The target is PqqD from Pseudomonadota, a small peptide chaperone in pyrroloquinoline quinone biosynthesis. The site is a mostly helical surface with adjoining loops, and the binder is a nanobody. All structures and binding outcomes here come from a predictive model, and none is measured.

Target sequence: MSETITITAENIIEISPMYLFRWEEPQQAYVLLYPEGIVKVNETGAEILKLCDGINTVSEVITKLNDKYSTDVTESINKFLEVAHAKGWVRIKS

Starting nanobody: QVQLVESGGGLAKPGGSLRLSCVATGTIYLIDIMGWYRQAPGKDRELVAEITRGGSTKYADSVKGRFTISRDDAKNAVYLQMSDLKSEDTAVYYCNIPEFGFESGTDDDGNYWGQGTRVTVSS

Numbering runs sequentially along each chain, with no antibody scheme. At the start, CDR3 does much of the touching. Its Phe100 lies against the target's Thr44, Ile48, Tyr69, Val73 and Ser76, and its Phe102 against target Lys79, Phe80 and Val83. The backbones of binder Gly101 and Phe102 hydrogen-bond to target Thr44 and Asn42, respectively, while CDR1 contributes Tyr29 and Leu30. Each variant is built on and compared with the best design so far, which I'll call the reference.

Variant R53L gives a loss in predicted affinity. Neither arginine nor leucine at this CDR2 position keeps a steady hold on the target, so the contacts don't explain the drop. Arginine stays.

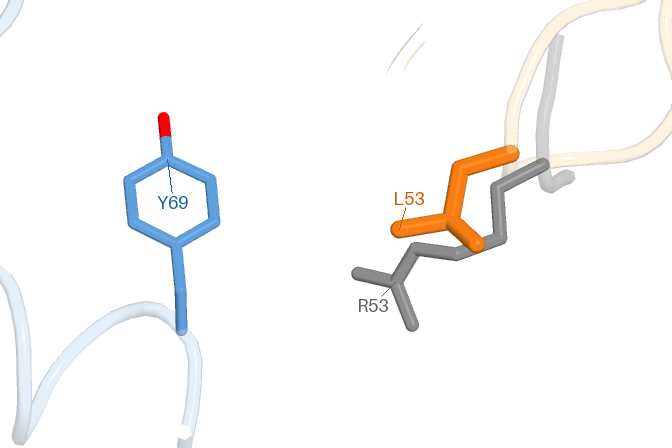
R53L is shown near target Tyr69, with the old side chain gray, the new one orange and the target blue. Here and below, any dashes link polar atoms that lie close in one sampled model; the text follows the consensus of the predictions, so the two can differ.

Next is the variant combining P98A, F100L and E103A, and the predicted verdict is a greatly improved binder. Binder position 98 has no lasting contact before or after. Leucine at 100 keeps the phenylalanine's partners except target Ile48, and alanine at 103 gives up a hydrogen bond to the backbone of target Asn42, now only grazing that residue. Elsewhere, binder Asp32 gains packing and a hydrogen bond with target Thr44, while binder Glu99 trades its hydrogen bond to target Ser76 for contact with Lys79. Smaller side chains may let CDR3 settle better, but no single mutation can take the credit. All three enter the reference.

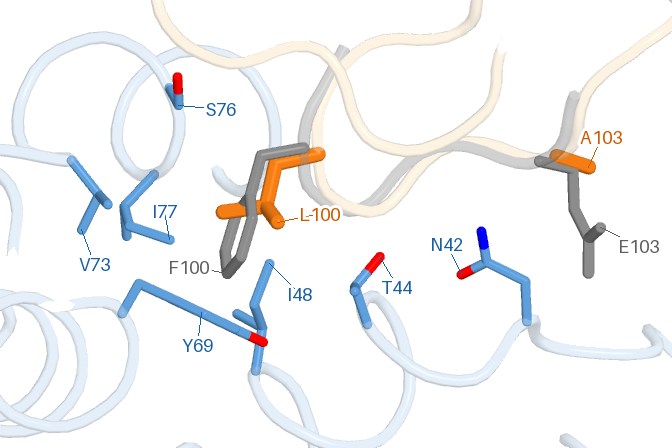
F100L and E103A are shown with target Asn42, Thr44, Ile48, Tyr69, Val73, Ser76 and Ile77.

For this binder, S104P is predicted to help binding. Neither residue engages the target steadily, but a salt bridge appears between binder Asp109 and target Lys87. Proline restricts the backbone, so it may favor a useful CDR3 shape. It is carried forward.

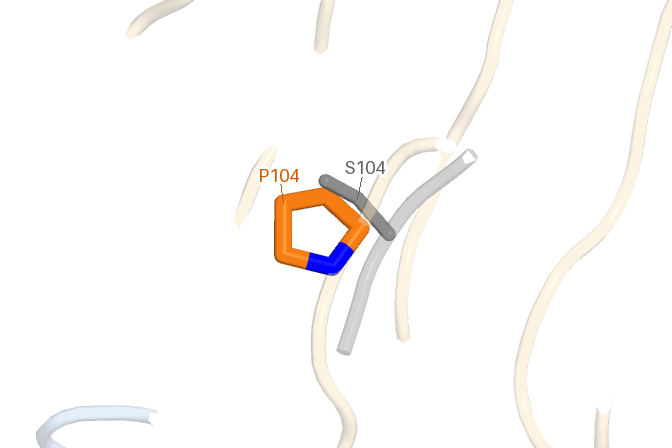
S104P is shown with no target residue close enough to draw.

The computed binding call for Y29F is essentially no change. Both rings rest against target Glu75, Ser76 and Lys79, suggesting that the hydroxyl adds little. The reference keeps tyrosine.

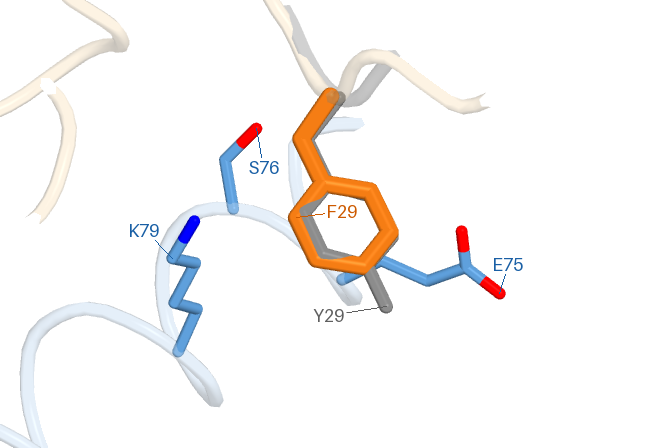
Y29F is shown with target Glu75, Ser76 and Lys79.

Variant L30G brings a large loss in predicted affinity. The backbone hydrogen bond to target Ser76 survives, and binder Arg53 picks up target Tyr69. However, binder Tyr29 loses target Ser76 and Lys79, and binder Leu100 also loses Ser76. Glycine's flexibility and missing bulk may leave these neighbors unsupported.

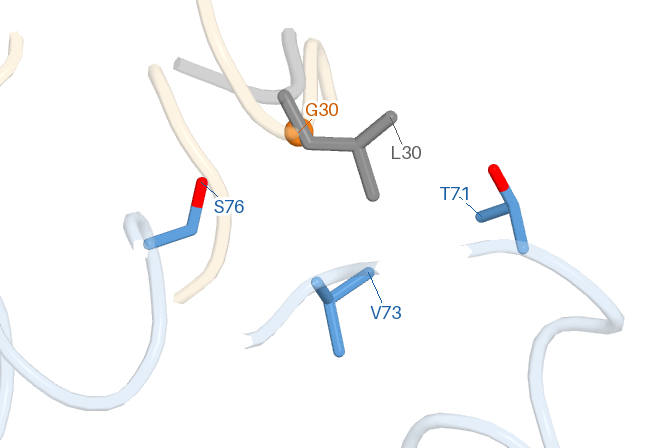
L30G is shown with target Thr71, Val73 and Ser76.

For D109S, the modelled verdict is an equivalent binder. Serine still touches target Val83 but cannot keep the salt bridge to Lys87. That bridge therefore looks dispensable, perhaps because pairing two charges barely repays the cost of taking water away from them. Aspartate stays.

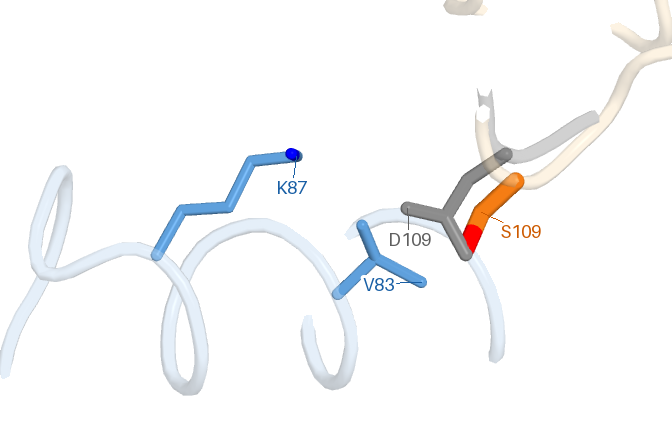
D109S is shown with target Val83 and Lys87.

L100Y is predicted to hinder binding severely. Tyrosine retains the leucine's contacts with target Thr44, Tyr69, Val73 and Ser76 and also reaches Ile48. Touching more is evidently not enough, and the rigid ring or its hydroxyl may fit this partly nonpolar pocket poorly.

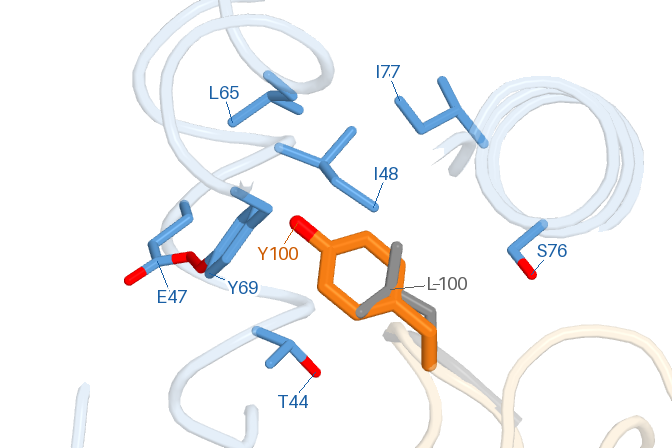
L100Y is shown with target Thr44, Glu47, Ile48, Leu65, Tyr69, Ser76 and Ile77.

The computed call for G110W is a large loss. Glycine only brushes target Lys79, whereas tryptophan lies against Val83 and Lys87. Meanwhile, binder Tyr29 loses target Ser76 and Lys79, and binder Leu30 loses its backbone hydrogen bond to Ser76. My reading is that the added CDR3 bulk disturbs how CDR1 sits.

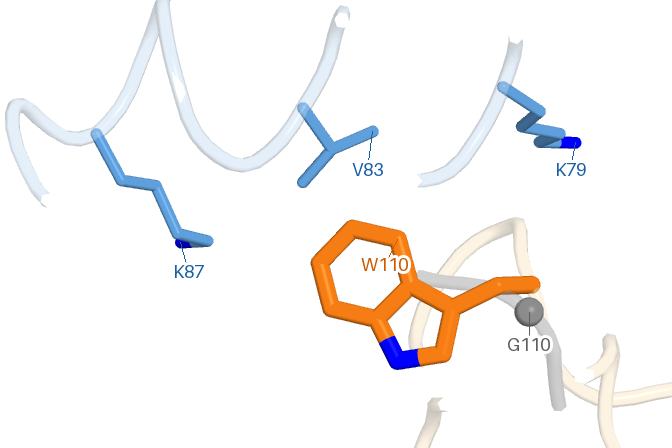
G110W is shown with target Lys79, Val83 and Lys87.

Variant D109A leaves predicted affinity about level. Like serine, alanine keeps the contact with target Val83 and drops the salt bridge to Lys87, so this position appears not to need a polar side chain at all. The reference is unchanged.

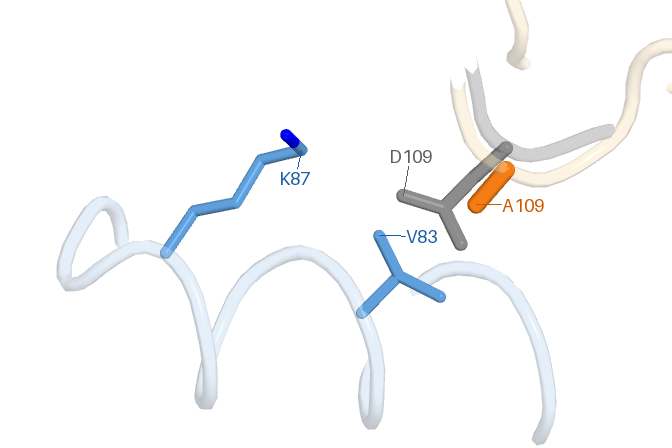
D109A is shown with target Val83 and Lys87.

On Y29R, the predicted verdict is a comparable binder. Arginine covers the same target residues as tyrosine, Glu75, Ser76 and Lys79, though it brings positive charge near that lysine, and binder Glu99 loses its contact there. Attraction to the target's Glu75 may offset the repulsion. Tyrosine is retained.

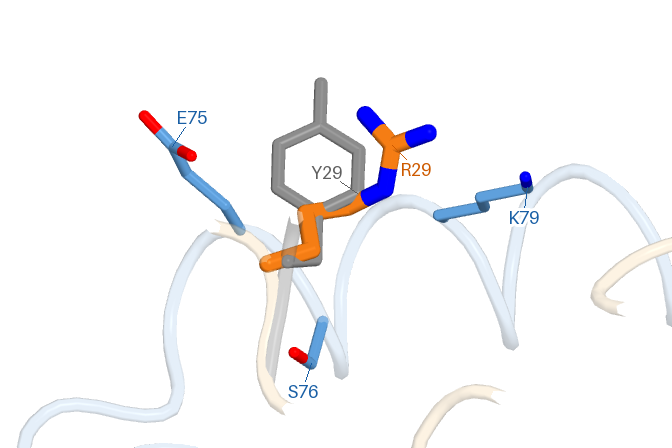
Y29R is shown with target Glu75, Ser76 and Lys79.

Together, I33T, F102V and D109S are predicted to hinder binding greatly. In the reference, binder Ile33 just grazes target Asn42, binder Phe102 sits against target Lys79, Phe80 and Val83, and binder Asp109 meets target Val83 and Lys87. The variant cannot be placed reliably, so there are no new contacts to read. Since D109S alone is neutral, suspicion falls on the other two mutations or the combination.

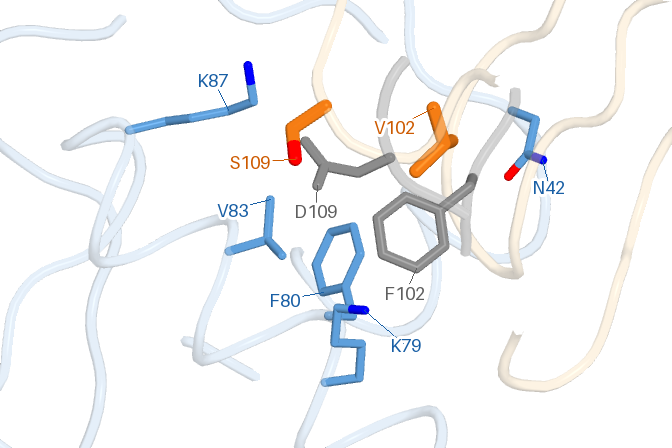
F102V and D109S are shown with target Asn42, Lys79, Phe80, Val83 and Lys87.

The modelled binding call for F102Q is a large loss. Glutamine preserves the backbone hydrogen bond to target Asn42 but none of the ring's packing against Lys79, Phe80 and Val83. Binder Tyr29 and Asp109 lose contacts too. This stretch of helix seems to need a substantial hydrophobic partner, which a polar amide cannot supply.

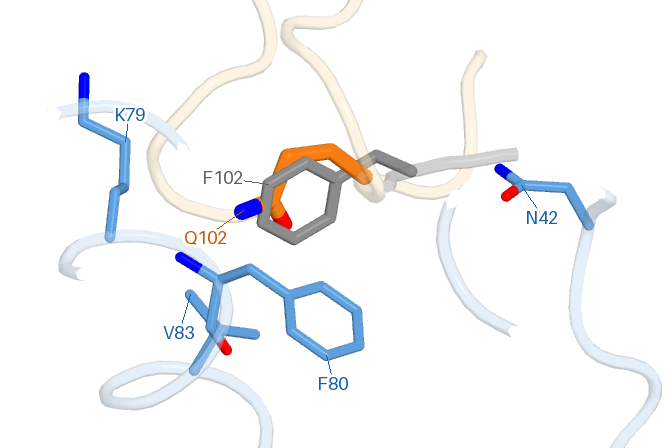
F102Q is shown with target Asn42, Lys79, Phe80 and Val83.

Variant D32R produces a steep fall in predicted affinity. Aspartate nestles against target Thr44 and hydrogen-bonds to it, while the arginine version has no trustworthy binding arrangement. A short hydrogen-bond acceptor probably suits this spot, although length and charge change together and can't be separated.

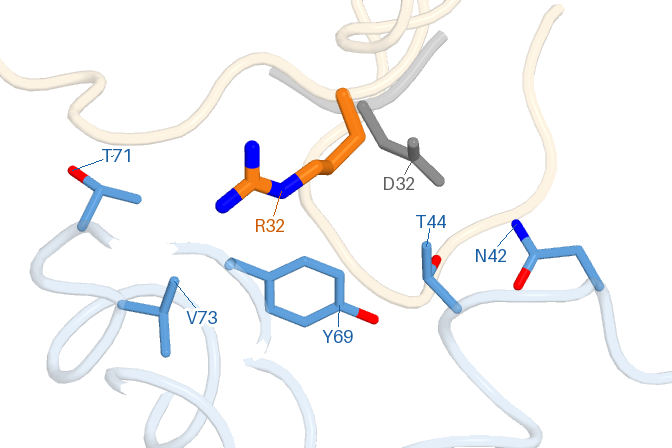
D32R is shown with target Asn42, Thr44, Tyr69, Thr71 and Val73.

For L100W, the computed verdict is an impaired binder. Tryptophan adds target Ile48 to the leucine's partners, but target Ser76 loses its contact with binder Tyr29 and its hydrogen bond to the backbone of binder Leu30. Crowding is plausible. Still, the smaller tyrosine fares worse, so shape or polarity probably matters as well as size.

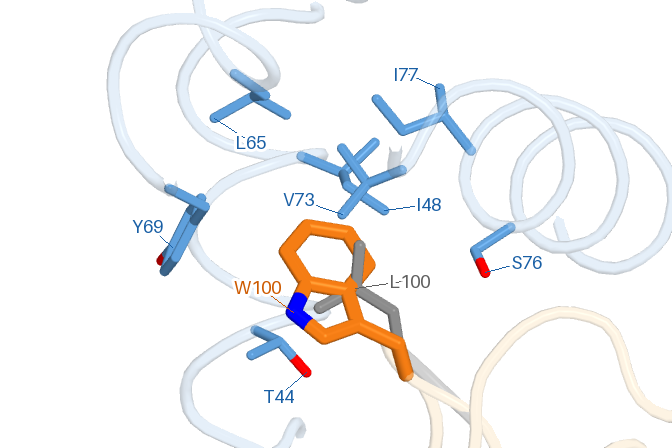
L100W is shown with target Thr44, Ile48, Leu65, Tyr69, Val73, Ser76 and Ile77.

L30I is expected to help binding. Isoleucine keeps the backbone hydrogen bond to target Ser76 and now also packs against that residue, while binder Tyr29 lets go of it. Branching closer to the backbone may fill this space better or steady CDR1, consistent with the poor result for glycine. This becomes the reference.

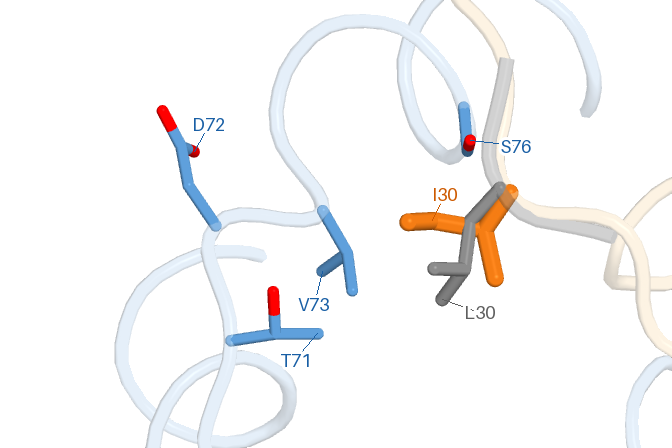
L30I is shown with target Thr71, Asp72, Val73 and Ser76.

The predicted binding call for Y29E is a loss. Tyrosine rests on target Glu75 and Lys79. Glutamate instead touches target Asp72, Val73 and Glu75 and hydrogen-bonds to Ser76 and the backbones of Glu75 and Ser76, while binder Phe102 picks up contact with target Lys79. However, the new carboxylate sits near the target's acidic Asp72 and Glu75, and repulsion likely outweighs the added bonds.

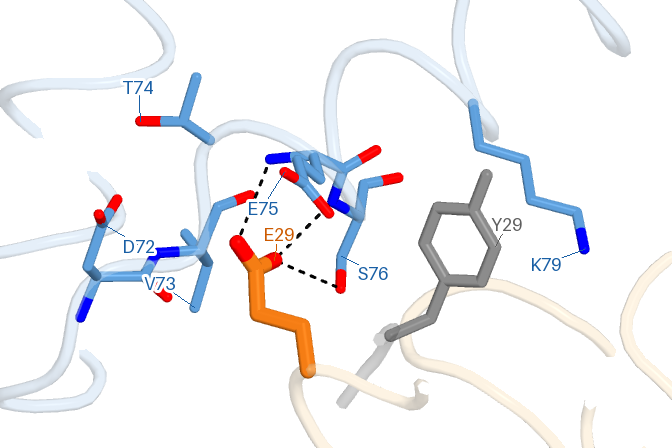
Y29E is shown with target Asp72, Val73, Thr74, Glu75, Ser76 and Lys79.

Variant G101K shows a large drop in predicted affinity. Its backbone still bonds to target Thr44 and now also to Asn42, but the binder shifts. Binder Ile30 and Arg53 move onto target Thr71, and Ile30 loses its backbone bond to target Ser76. Binder Tyr29 exchanges its packing against target Glu75 and Lys79 for a hydrogen bond to Ser76. The original seating may depend on glycine's small size or backbone freedom.

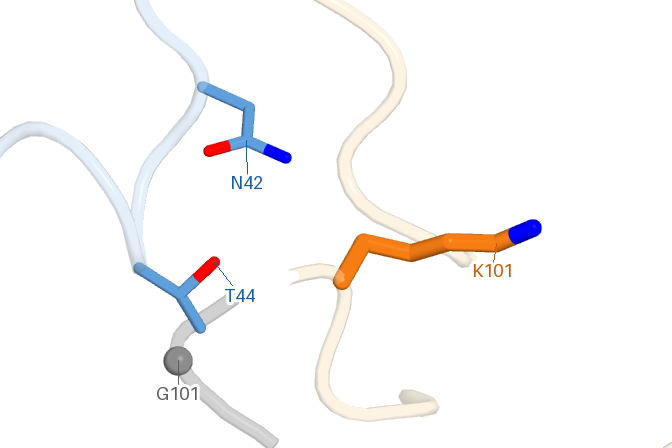
G101K is shown with target Asn42 and Thr44, with the old binder laid onto the new pose.

The best design overall carries L30I, P98A, F100L, E103A and S104P. It is predicted to bind far better than the start, and its interface is modelled with confidence.

Final nanobody: QVQLVESGGGLAKPGGSLRLSCVATGTIYIIDIMGWYRQAPGKDRELVAEITRGGSTKYADSVKGRFTISRDDAKNAVYLQMSDLKSEDTAVYYCNIAELGFAPGTDDDGNYWGQGTRVTVSS

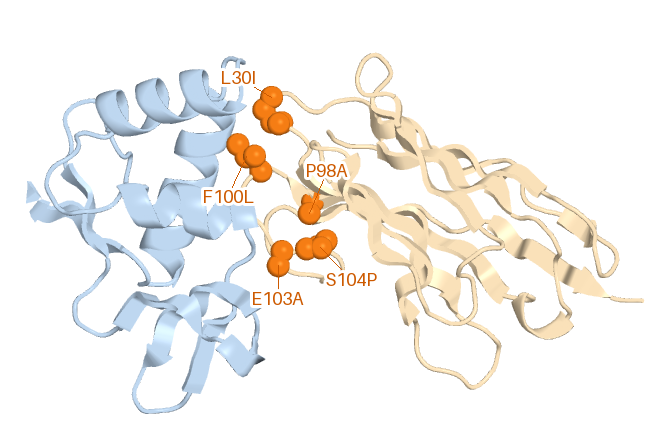
The final complex is shown with the target pale blue, the binder pale orange and the side chains that differ from the start as orange spheres.

For this target, the predictions favor a closely fitted CDR3 core. On the binder, that means leucine at 100 against target Thr44, Tyr69, Val73 and Ser76, glycine at 101 bonding to target Thr44, and phenylalanine at 102 covering target Phe80 and Val83 while its backbone bonds to Asn42. Proline at 104 appears to help indirectly, and the alanines at 98 and 103 are supported only as part of a group. In CDR1, the predictions favor isoleucine at 30 against target Ser76 and aspartate at 32 against target Thr44.

The edges look more forgiving: binder position 29 accepts tyrosine, phenylalanine or arginine, and 109 accepts aspartate, serine or alanine. The final model also pairs binder Glu99 and Tyr112 with target Lys79, and binder Asp108 with target Lys87, though no variant tests those positions. The predictions argue against tyrosine or tryptophan at binder position 100, glutamine at 102, bulky replacements for the glycines at 101 and 110, glutamate at 29, glycine at 30, arginine at 32 and leucine at 53.